# Mutational analysis of a nanobody designed against an N-acetyltransferase

The target was an N-acetyltransferase from Actinomycetes.

Target sequence: MTSQGTEESGTSDVSVTNDEAGQQYTASLDGESVGTAAYERSGDSIVFTHTVVEPAAEGRGVGSALVRHALDEAREQQLTVVPKCQFVAAYIERHPEYQDLTN

Starting nanobody, numbered sequentially rather than by an antibody scheme: QVQLQESGGGLVQAGGSLRLSCAASERTFSELILGWFRQAPGREREFLAQIGSRGIRTYYAESVKDRTTISRDNAKNTVYLEMNNLNADDTGIYFCAAAWDFESDSIDEIDYWGQGTQVTVSS

A model of the two together, with the target as the first chain:
């Protein structure tokens, strides 16, 4: 974990971490948890089961940040992605760079 | 999946008001972020407004925010756009849009589009 964060006056970005104990990726915005993408590991596969964005944080790219981060990590770990939740499935359909993960 | 159908287009006098509706045929409507875009001939589709799944957040393009209102009725699976003080530059095809998530104005993140409804502003 690096202590180097980028902080600009008057703006904030979505940050994503993997809560491995809870088996979910968690997004934070302005220091508050605003969304999660739950998963289950099965061998060399990661199964995304549920994605939730807090209603007050909708429209700010939280869900896209969650899924992009999770898919990038799945690629780095050479995992096959099983998108059982509609949110992740729709994201992959719009982003062809991730479509090879679902073989 | 989600099918979106706009209504309420047509000929409108300059200075008048526009009220569009967009109905969805799917129960997942209440889970989606909804928005409105428009496209004038020969121009790129432009963002107008969006509303979160529970109606808590709204966001408007700066060019229209002073005269535009988006709302939704989840019991009727319908999203609405009202725009006042119309002028000729408001002529175009108006599209309902839905997504599981998108930043405002981000056309590339839209999951579902309506067919579009023509709005023509006359003087």

All structures and effects on binding described here were computational predictions, not measurements.

## R57E

Replacing Arg57 in the nanobody's CDR2 with glutamate was predicted to destabilize the complex. The arginine had rested against target Ala56, Ala57 and Arg60 and hydrogen-bonded to the backbone of target Glu58. Although glutamate removed the like-charge pairing with Arg60, the variant could not be placed reliably on the target. The arginine's reach and hydrogen-bond donors probably outweighed any repulsion.

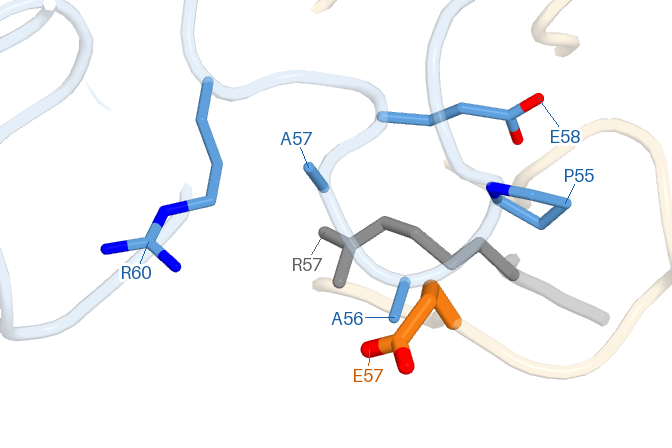
R57E near target Ala56, Glu58 and Arg60, with the old side chain in gray, the new one in orange and target residues in blue. Only one of the repeated predictions is pictured each time, with dashes for its possible hydrogen bonds; the text follows the consensus of the predictions, so the two can differ.

## R57H

Histidine at the same CDR2 position was also expected to reduce affinity. It kept the contact with target Ala56 but lost those with Ala57 and Arg60, along with the hydrogen bond to the Glu58 backbone. The imidazole side chain was apparently too short to span this stretch of the target.

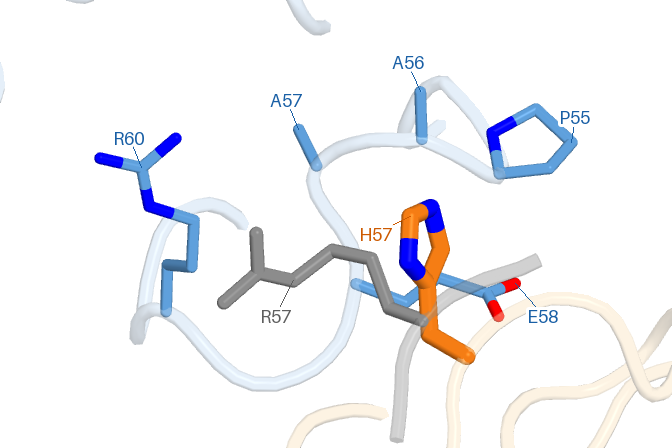
R57H beside target Ala56, Ala57, Glu58 and Arg60.

## F102K

The CDR3 mutation F102K was predicted to destabilize the complex severely. Phe102 had only grazed target Gly59, Arg60 and Gly61, yet the lysine variant had no dependable binding mode. Such light contacts did not explain the size of the effect. The aromatic ring may have supported the shape of CDR3 in a way that a flexible, charged side chain could not.

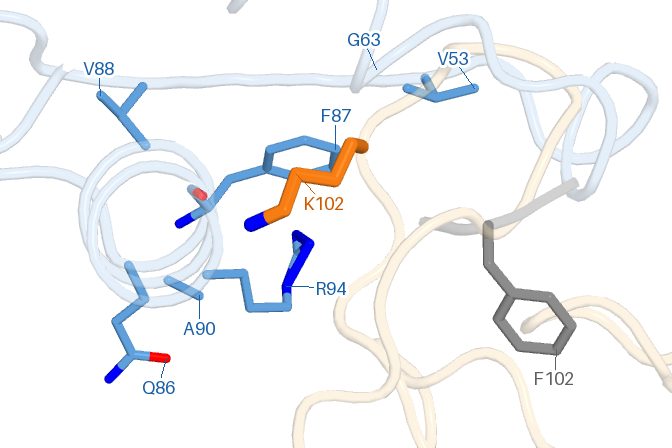
F102K superimposed on the parent's pose, with target Gly63, Gln86, Phe87 and Ala90.

## I33L/G52R

Combining I33L in CDR1 with G52R in CDR2 was expected to reduce affinity sharply. Ile33 had lain against target Glu58, which Gly52 approached only marginally, and the variant's position on the target was uncertain. Arginine may have crowded the space around Glu58, or the different branching of leucine may have spoiled the fit. The two effects were not separated.

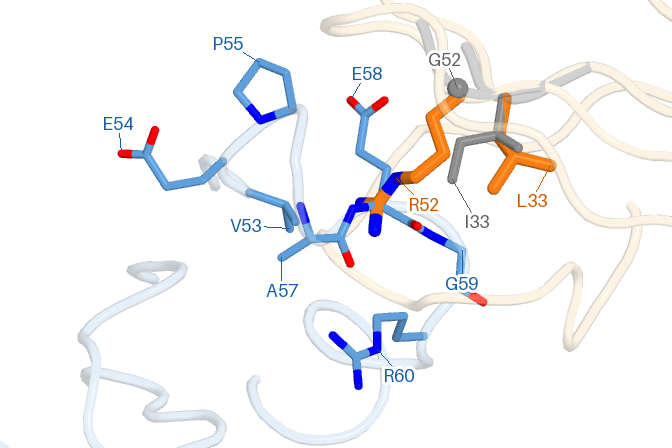
I33L/G52R overlaid on the parent's pose, near target Pro55, Glu58, Gly59 and Arg60.

## W100L

Exchanging Trp100 in CDR3 for leucine was predicted to destabilize the complex. The indole had covered Gln86 and Phe87 on a target helix, and without it no well-defined docking emerged. Leucine is also hydrophobic, so the result suggested that this patch favored a broad, flat ring.

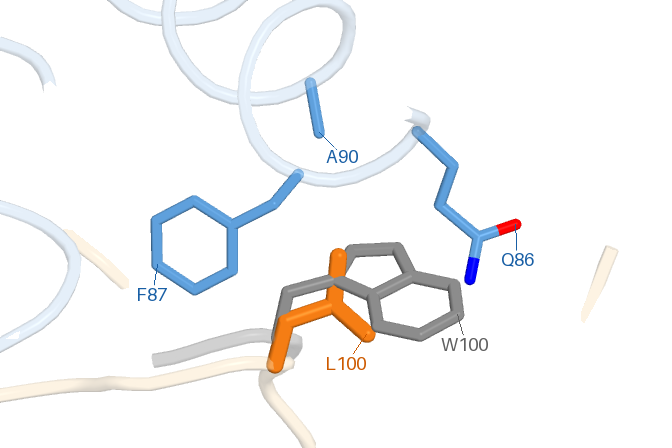
W100L opposite target Gln86, Phe87 and Ala90.

## S53T

The conservative CDR2 mutation S53T left predicted affinity essentially unchanged. Ser53 had hydrogen-bonded to target Glu58 through both its backbone and its side chain. Threonine, which retains the hydroxyl, preserved these bonds and added van der Waals contact with Glu58. The extra contact brought no clear benefit, and the starting nanobody remained the parent sequence.

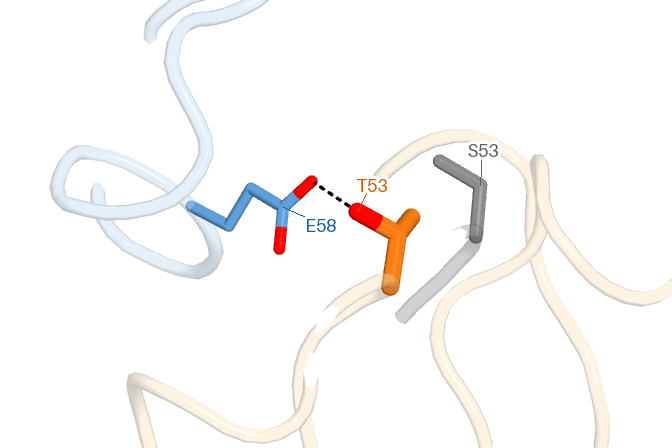
S53T next to target Glu58.

## S53F

Phenylalanine at nanobody position 53 was expected to reduce affinity greatly. It removed the hydroxyl that had bonded to target Glu58, and the variant had no reliable orientation on the target. Given the tolerance for threonine, the likely causes were the missing donor, the bulk of the ring or both.

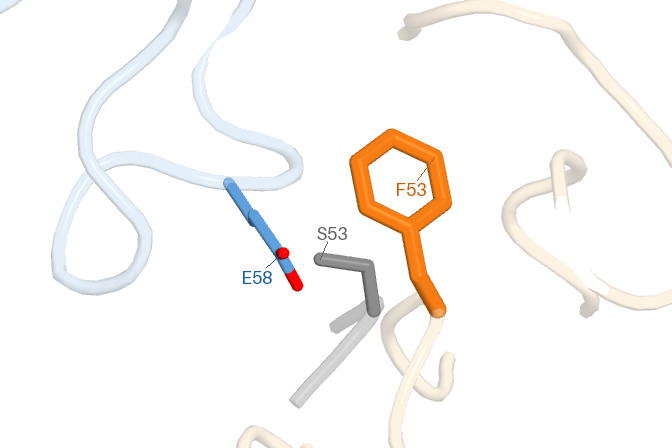
S53F next to target Glu58.

## R54Y/D111N

Together, R54Y in CDR2 and D111N in CDR3 were predicted to destabilize the complex. Tyr54 maintained the arginine's contact with target Pro55 and also reached Glu58. Neutral Asn111 lost the aspartate's salt bridge to target Arg94 and merely brushed that residue and Ala90, while nanobody Asp108 gained a backbone hydrogen bond to Arg94. Loss of the charge pair plausibly outweighed the new contacts, although neither mutation was examined alone.

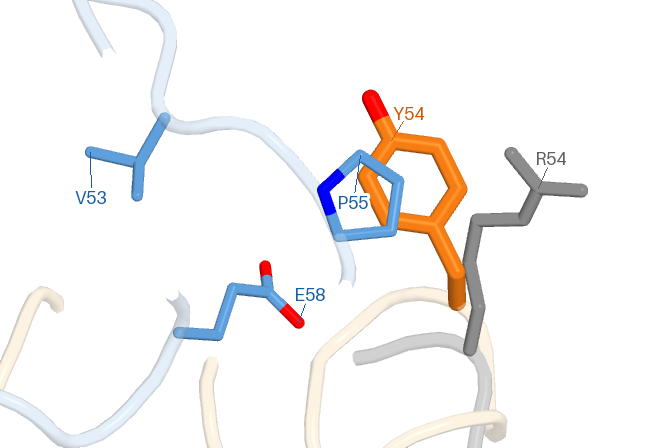
R54Y with target Val53, Pro55 and Glu58.

## S104D

The CDR3 mutation S104D was predicted to stabilize the complex, and this variant became the parent sequence. Whereas Ser104 had scarcely met target Gly59, Asp104 formed a backbone-to-backbone hydrogen bond with it. Nanobody Ile56 also settled against target Pro55 and Ala56, and nanobody Arg57 gained a hydrogen bond to the Gly59 backbone, though nanobody Asp101 lost its packing with target Gly63. Because the new bond at position 104 used main-chain atoms, the aspartate may have acted indirectly, by adjusting how the nanobody's loops sat.

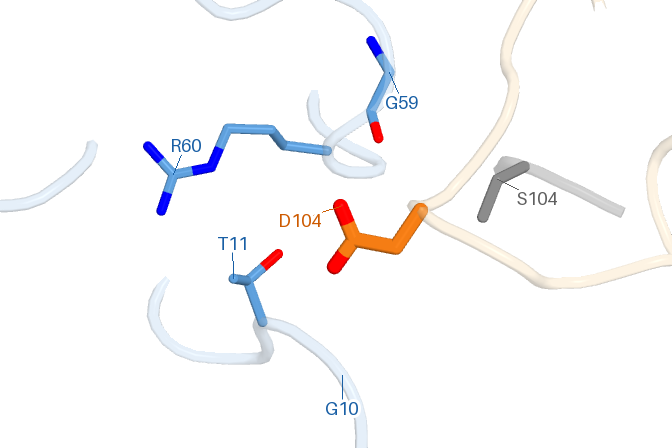
S104D near target Gly10, Thr11, Gly59 and Arg60.

## G52L/D101P

A variant carrying G52L in CDR2 and D101P in CDR3 was expected to reduce affinity drastically. Asp101 had contacted target Gly61 and Phe87 and hydrogen-bonded to the backbone and side chain of Ser64, near the start of a target helix. A carboxylate suits such a site, where backbone amides are exposed. Proline could not supply one, and leucine added bulk near target Glu58. Either change could have accounted for the absence of a credible docked structure.

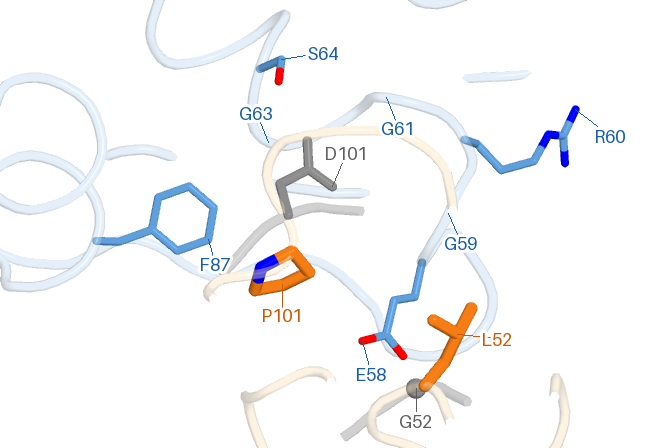
G52L/D101P with target Glu58, Gly61, Ser64 and Phe87.

## F102K in the S104D background

Introduced into the new parent sequence, F102K was again predicted to destabilize the complex severely. Nanobody Phe102 had made only glancing contact with target Gly59 and Arg60, but lysine once more left the binding mode unresolved. The repetition was consistent with a structural role for the ring within CDR3.

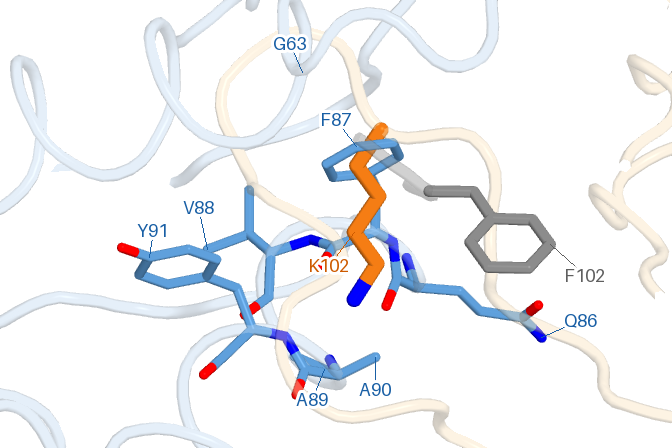
F102K superimposed on the parent's pose, near target Gln86, Phe87, Ala90 and Tyr91.

## S53T/F102H

Pairing S53T in CDR2 with F102H in CDR3 was expected to reduce affinity markedly. The variant could not be positioned with certainty, so neither the hydrogen bonds from position 53 to target Glu58 nor the light contacts of position 102 could be assessed. Since S53T alone had been neutral, F102H was the likelier cause. A smaller, more polar aromatic ring seemed unable to stand in for phenylalanine.

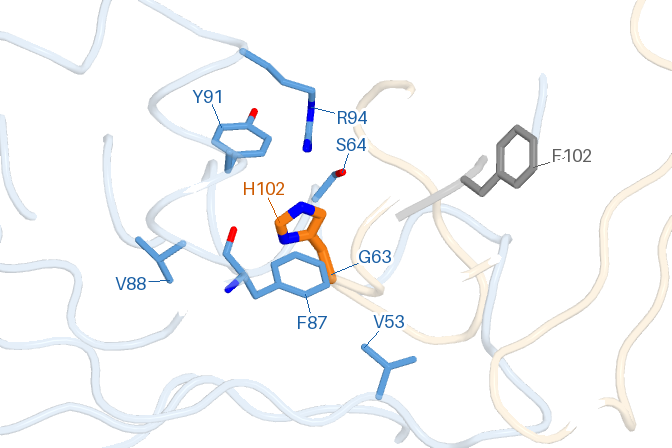
F102H overlaid on the parent's pose, with target Gly63, Ser64, Phe87 and Tyr91.

## G52W

Tryptophan in place of Gly52 in CDR2 was predicted to destabilize the complex strongly. The glycine had sat at the edge of contact with target Glu58, and the variant found no convincing arrangement on the target. This single mutation showed that a change at position 52 could suffice for a large predicted loss. As with arginine and leucine, there may have been no room for the side chain, or the loop may have required glycine's backbone freedom.

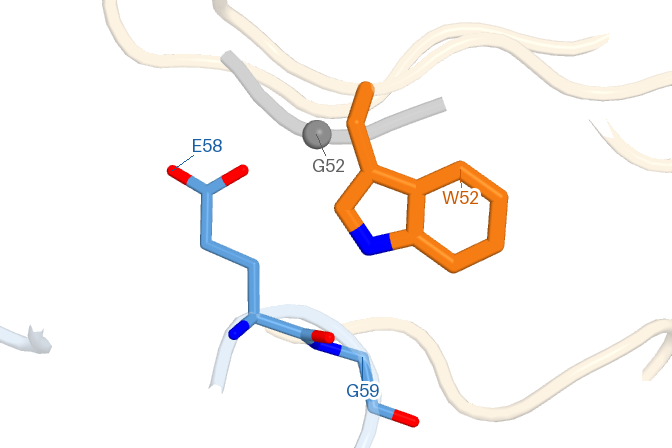
G52W beside target Glu58 and Gly59.

## T28L/I56V

The combination of T28L in CDR1 and I56V in CDR2 was expected to enhance affinity, and both mutations joined S104D in the parent sequence. Leu28, like threonine, only skimmed target Gln86, while the smaller Val56 retained the nonpolar contacts with target Pro55 and Ala56. Elsewhere, nanobody Asp101 gained a hydrogen bond to the backbone of target Gly63, and nanobody Glu103 lost contact with target Gly61. A subtle reseating was possible, but the contacts at the mutated positions did not explain the gain, and neither mutation could be credited alone.

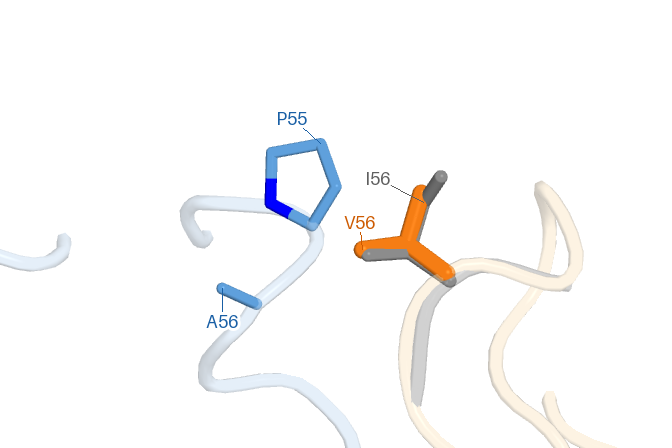
I56V against target Pro55 and Ala56.

## S53Y/R57I

The double CDR2 mutation S53Y/R57I was predicted to destabilize the complex greatly. Ser53 had hydrogen-bonded to target Glu58, while Arg57 had bonded to the backbone of target Glu58 and Gly59 and lain along Ala56 and Arg60. No trustworthy placement was obtained for the variant. Tyrosine probably held its hydroxyl too far out to replace serine's, and the isoleucine side chain had no donor to offer.

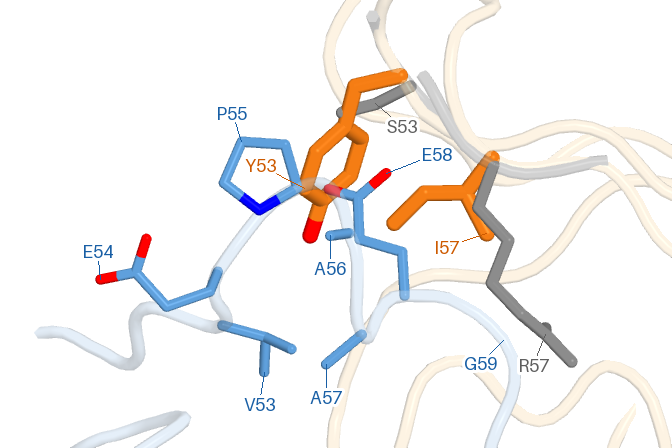
S53Y/R57I superimposed on the parent's pose, with target Pro55, Ala56, Glu58 and Gly59.

## L28F

Changing Leu28 in CDR1 to phenylalanine had no appreciable effect on expected affinity. The ring made fuller contact with target Gln86 than leucine had, but a nonpolar group against this polar side chain apparently contributed little. The parent sequence kept Leu28.

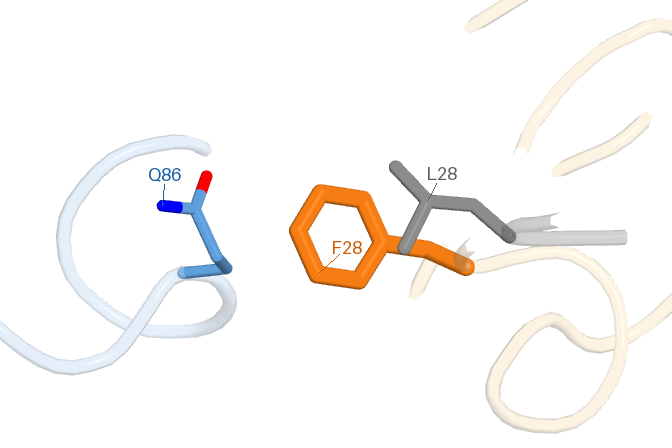
L28F beside target Gln86.

## S53T/I107E

S53T in CDR2 together with I107E in CDR3 was predicted to stabilize the complex, and both mutations were carried forward. Thr53 again preserved the hydrogen bonds to target Glu58 and fitted more closely against it. Neither isoleucine nor glutamate at position 107 made persistent contact with the target. The earlier neutrality of S53T pointed to I107E or to the combination, perhaps through CDR3 conformation or overall charge, but the contacts did not establish a cause.

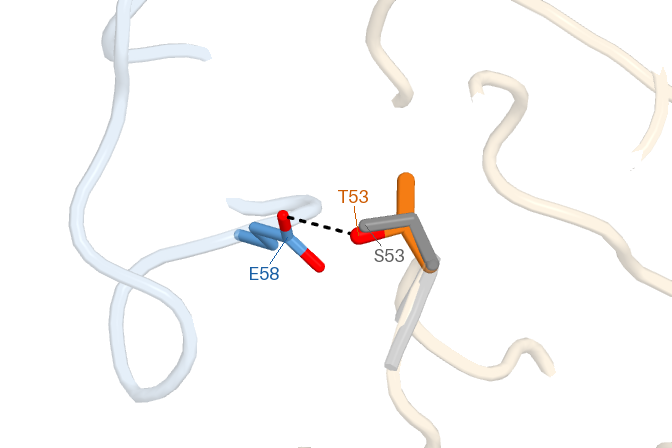
S53T with target Glu58.

## W100L/D111N

The CDR3 pair W100L/D111N was expected to reduce affinity and was not retained. Leu100 still met target Gln86 and Phe87 but no longer reached Ala90, as tryptophan had. Asn111 gave up the aspartate's salt bridge and close contact with target Arg94, remaining only loosely near it and Ala90. A new hydrogen bond from nanobody Glu31 to target Gln86 evidently did not compensate for the reduced coverage of this helix.

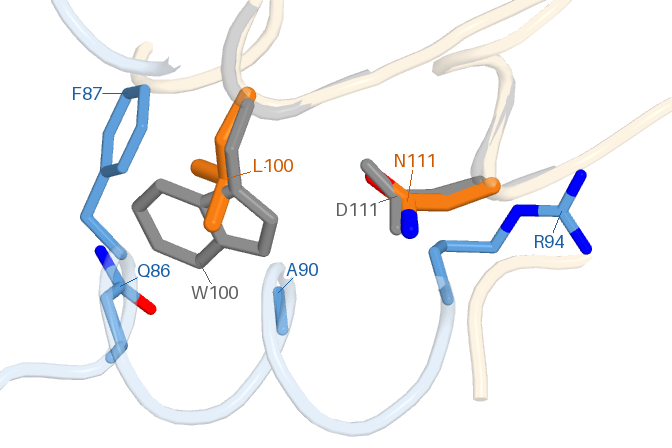
W100L/D111N facing target Gln86, Phe87, Ala90 and Arg94.

## Final sequence and interface preferences

The best design carried T28L/S53T/I56V/S104D/I107E and was predicted to form a far more stable complex than the starting nanobody, with a confidently modelled interface.

Final sequence: QVQLQESGGGLVQAGGSLRLSCAASERLFSELILGWFRQAPGREREFLAQIGTRGVRTYYAESVKDRTTISRDNAKNTVYLEMNNLNADDTGIYFCAAAWDFEDDSEDEIDYWGQGTQVTVSS

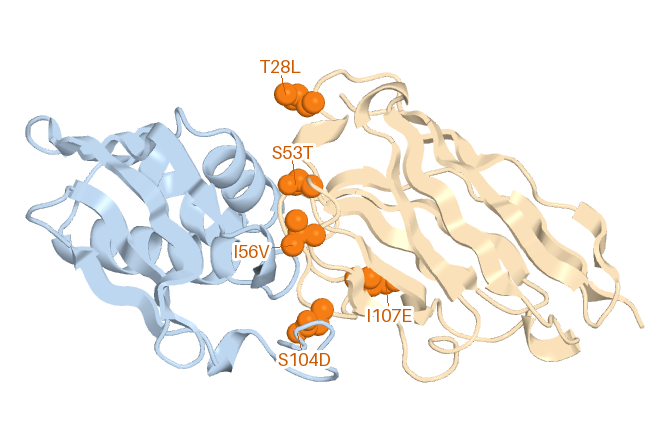
The whole final complex, with the target in pale blue, the nanobody in pale orange and side chains that differ from the start as orange spheres.

The predictions favored a binder that engaged the target loop from Glu58 to Gly61, largely through hydrogen bonds. In CDR2, this meant glycine at position 52, serine or threonine at 53 to bond with target Glu58, and arginine at 57 to reach the loop's backbone. Nanobody Ile33 flanked Glu58, and a compact hydrophobic residue at position 56 covered target Pro55 and Ala56. Nanobody Gln50 and Asp104 both bonded to the backbone of target Gly59.

In CDR3, the predictions favored phenylalanine at 102, which in the final model lay against target Gly59 and paired its backbone with those of Arg60 and Gly61. Nanobody Asp101 bonded to the start of the target helix at Val62 to Ser64. The target's other helical patch was best served by a large aromatic residue at position 100, across Gln86, Phe87 and Ala90, and by acidic residues at 109 and 111, which formed salt bridges with Arg94. The support for positions 101 and 111 came from contacts and double mutants, and that for 109 from contacts alone.

The predictions disfavored bulky side chains at nanobody positions 52 and 53, shorter replacements for Arg57, leucine at 100, lysine or histidine at 102, and variants that removed the carboxylate at 101 or 111. Added contact did not by itself raise predicted affinity, and residues with little initial contact, notably Gly52 and Phe102, were among the least tolerant of change.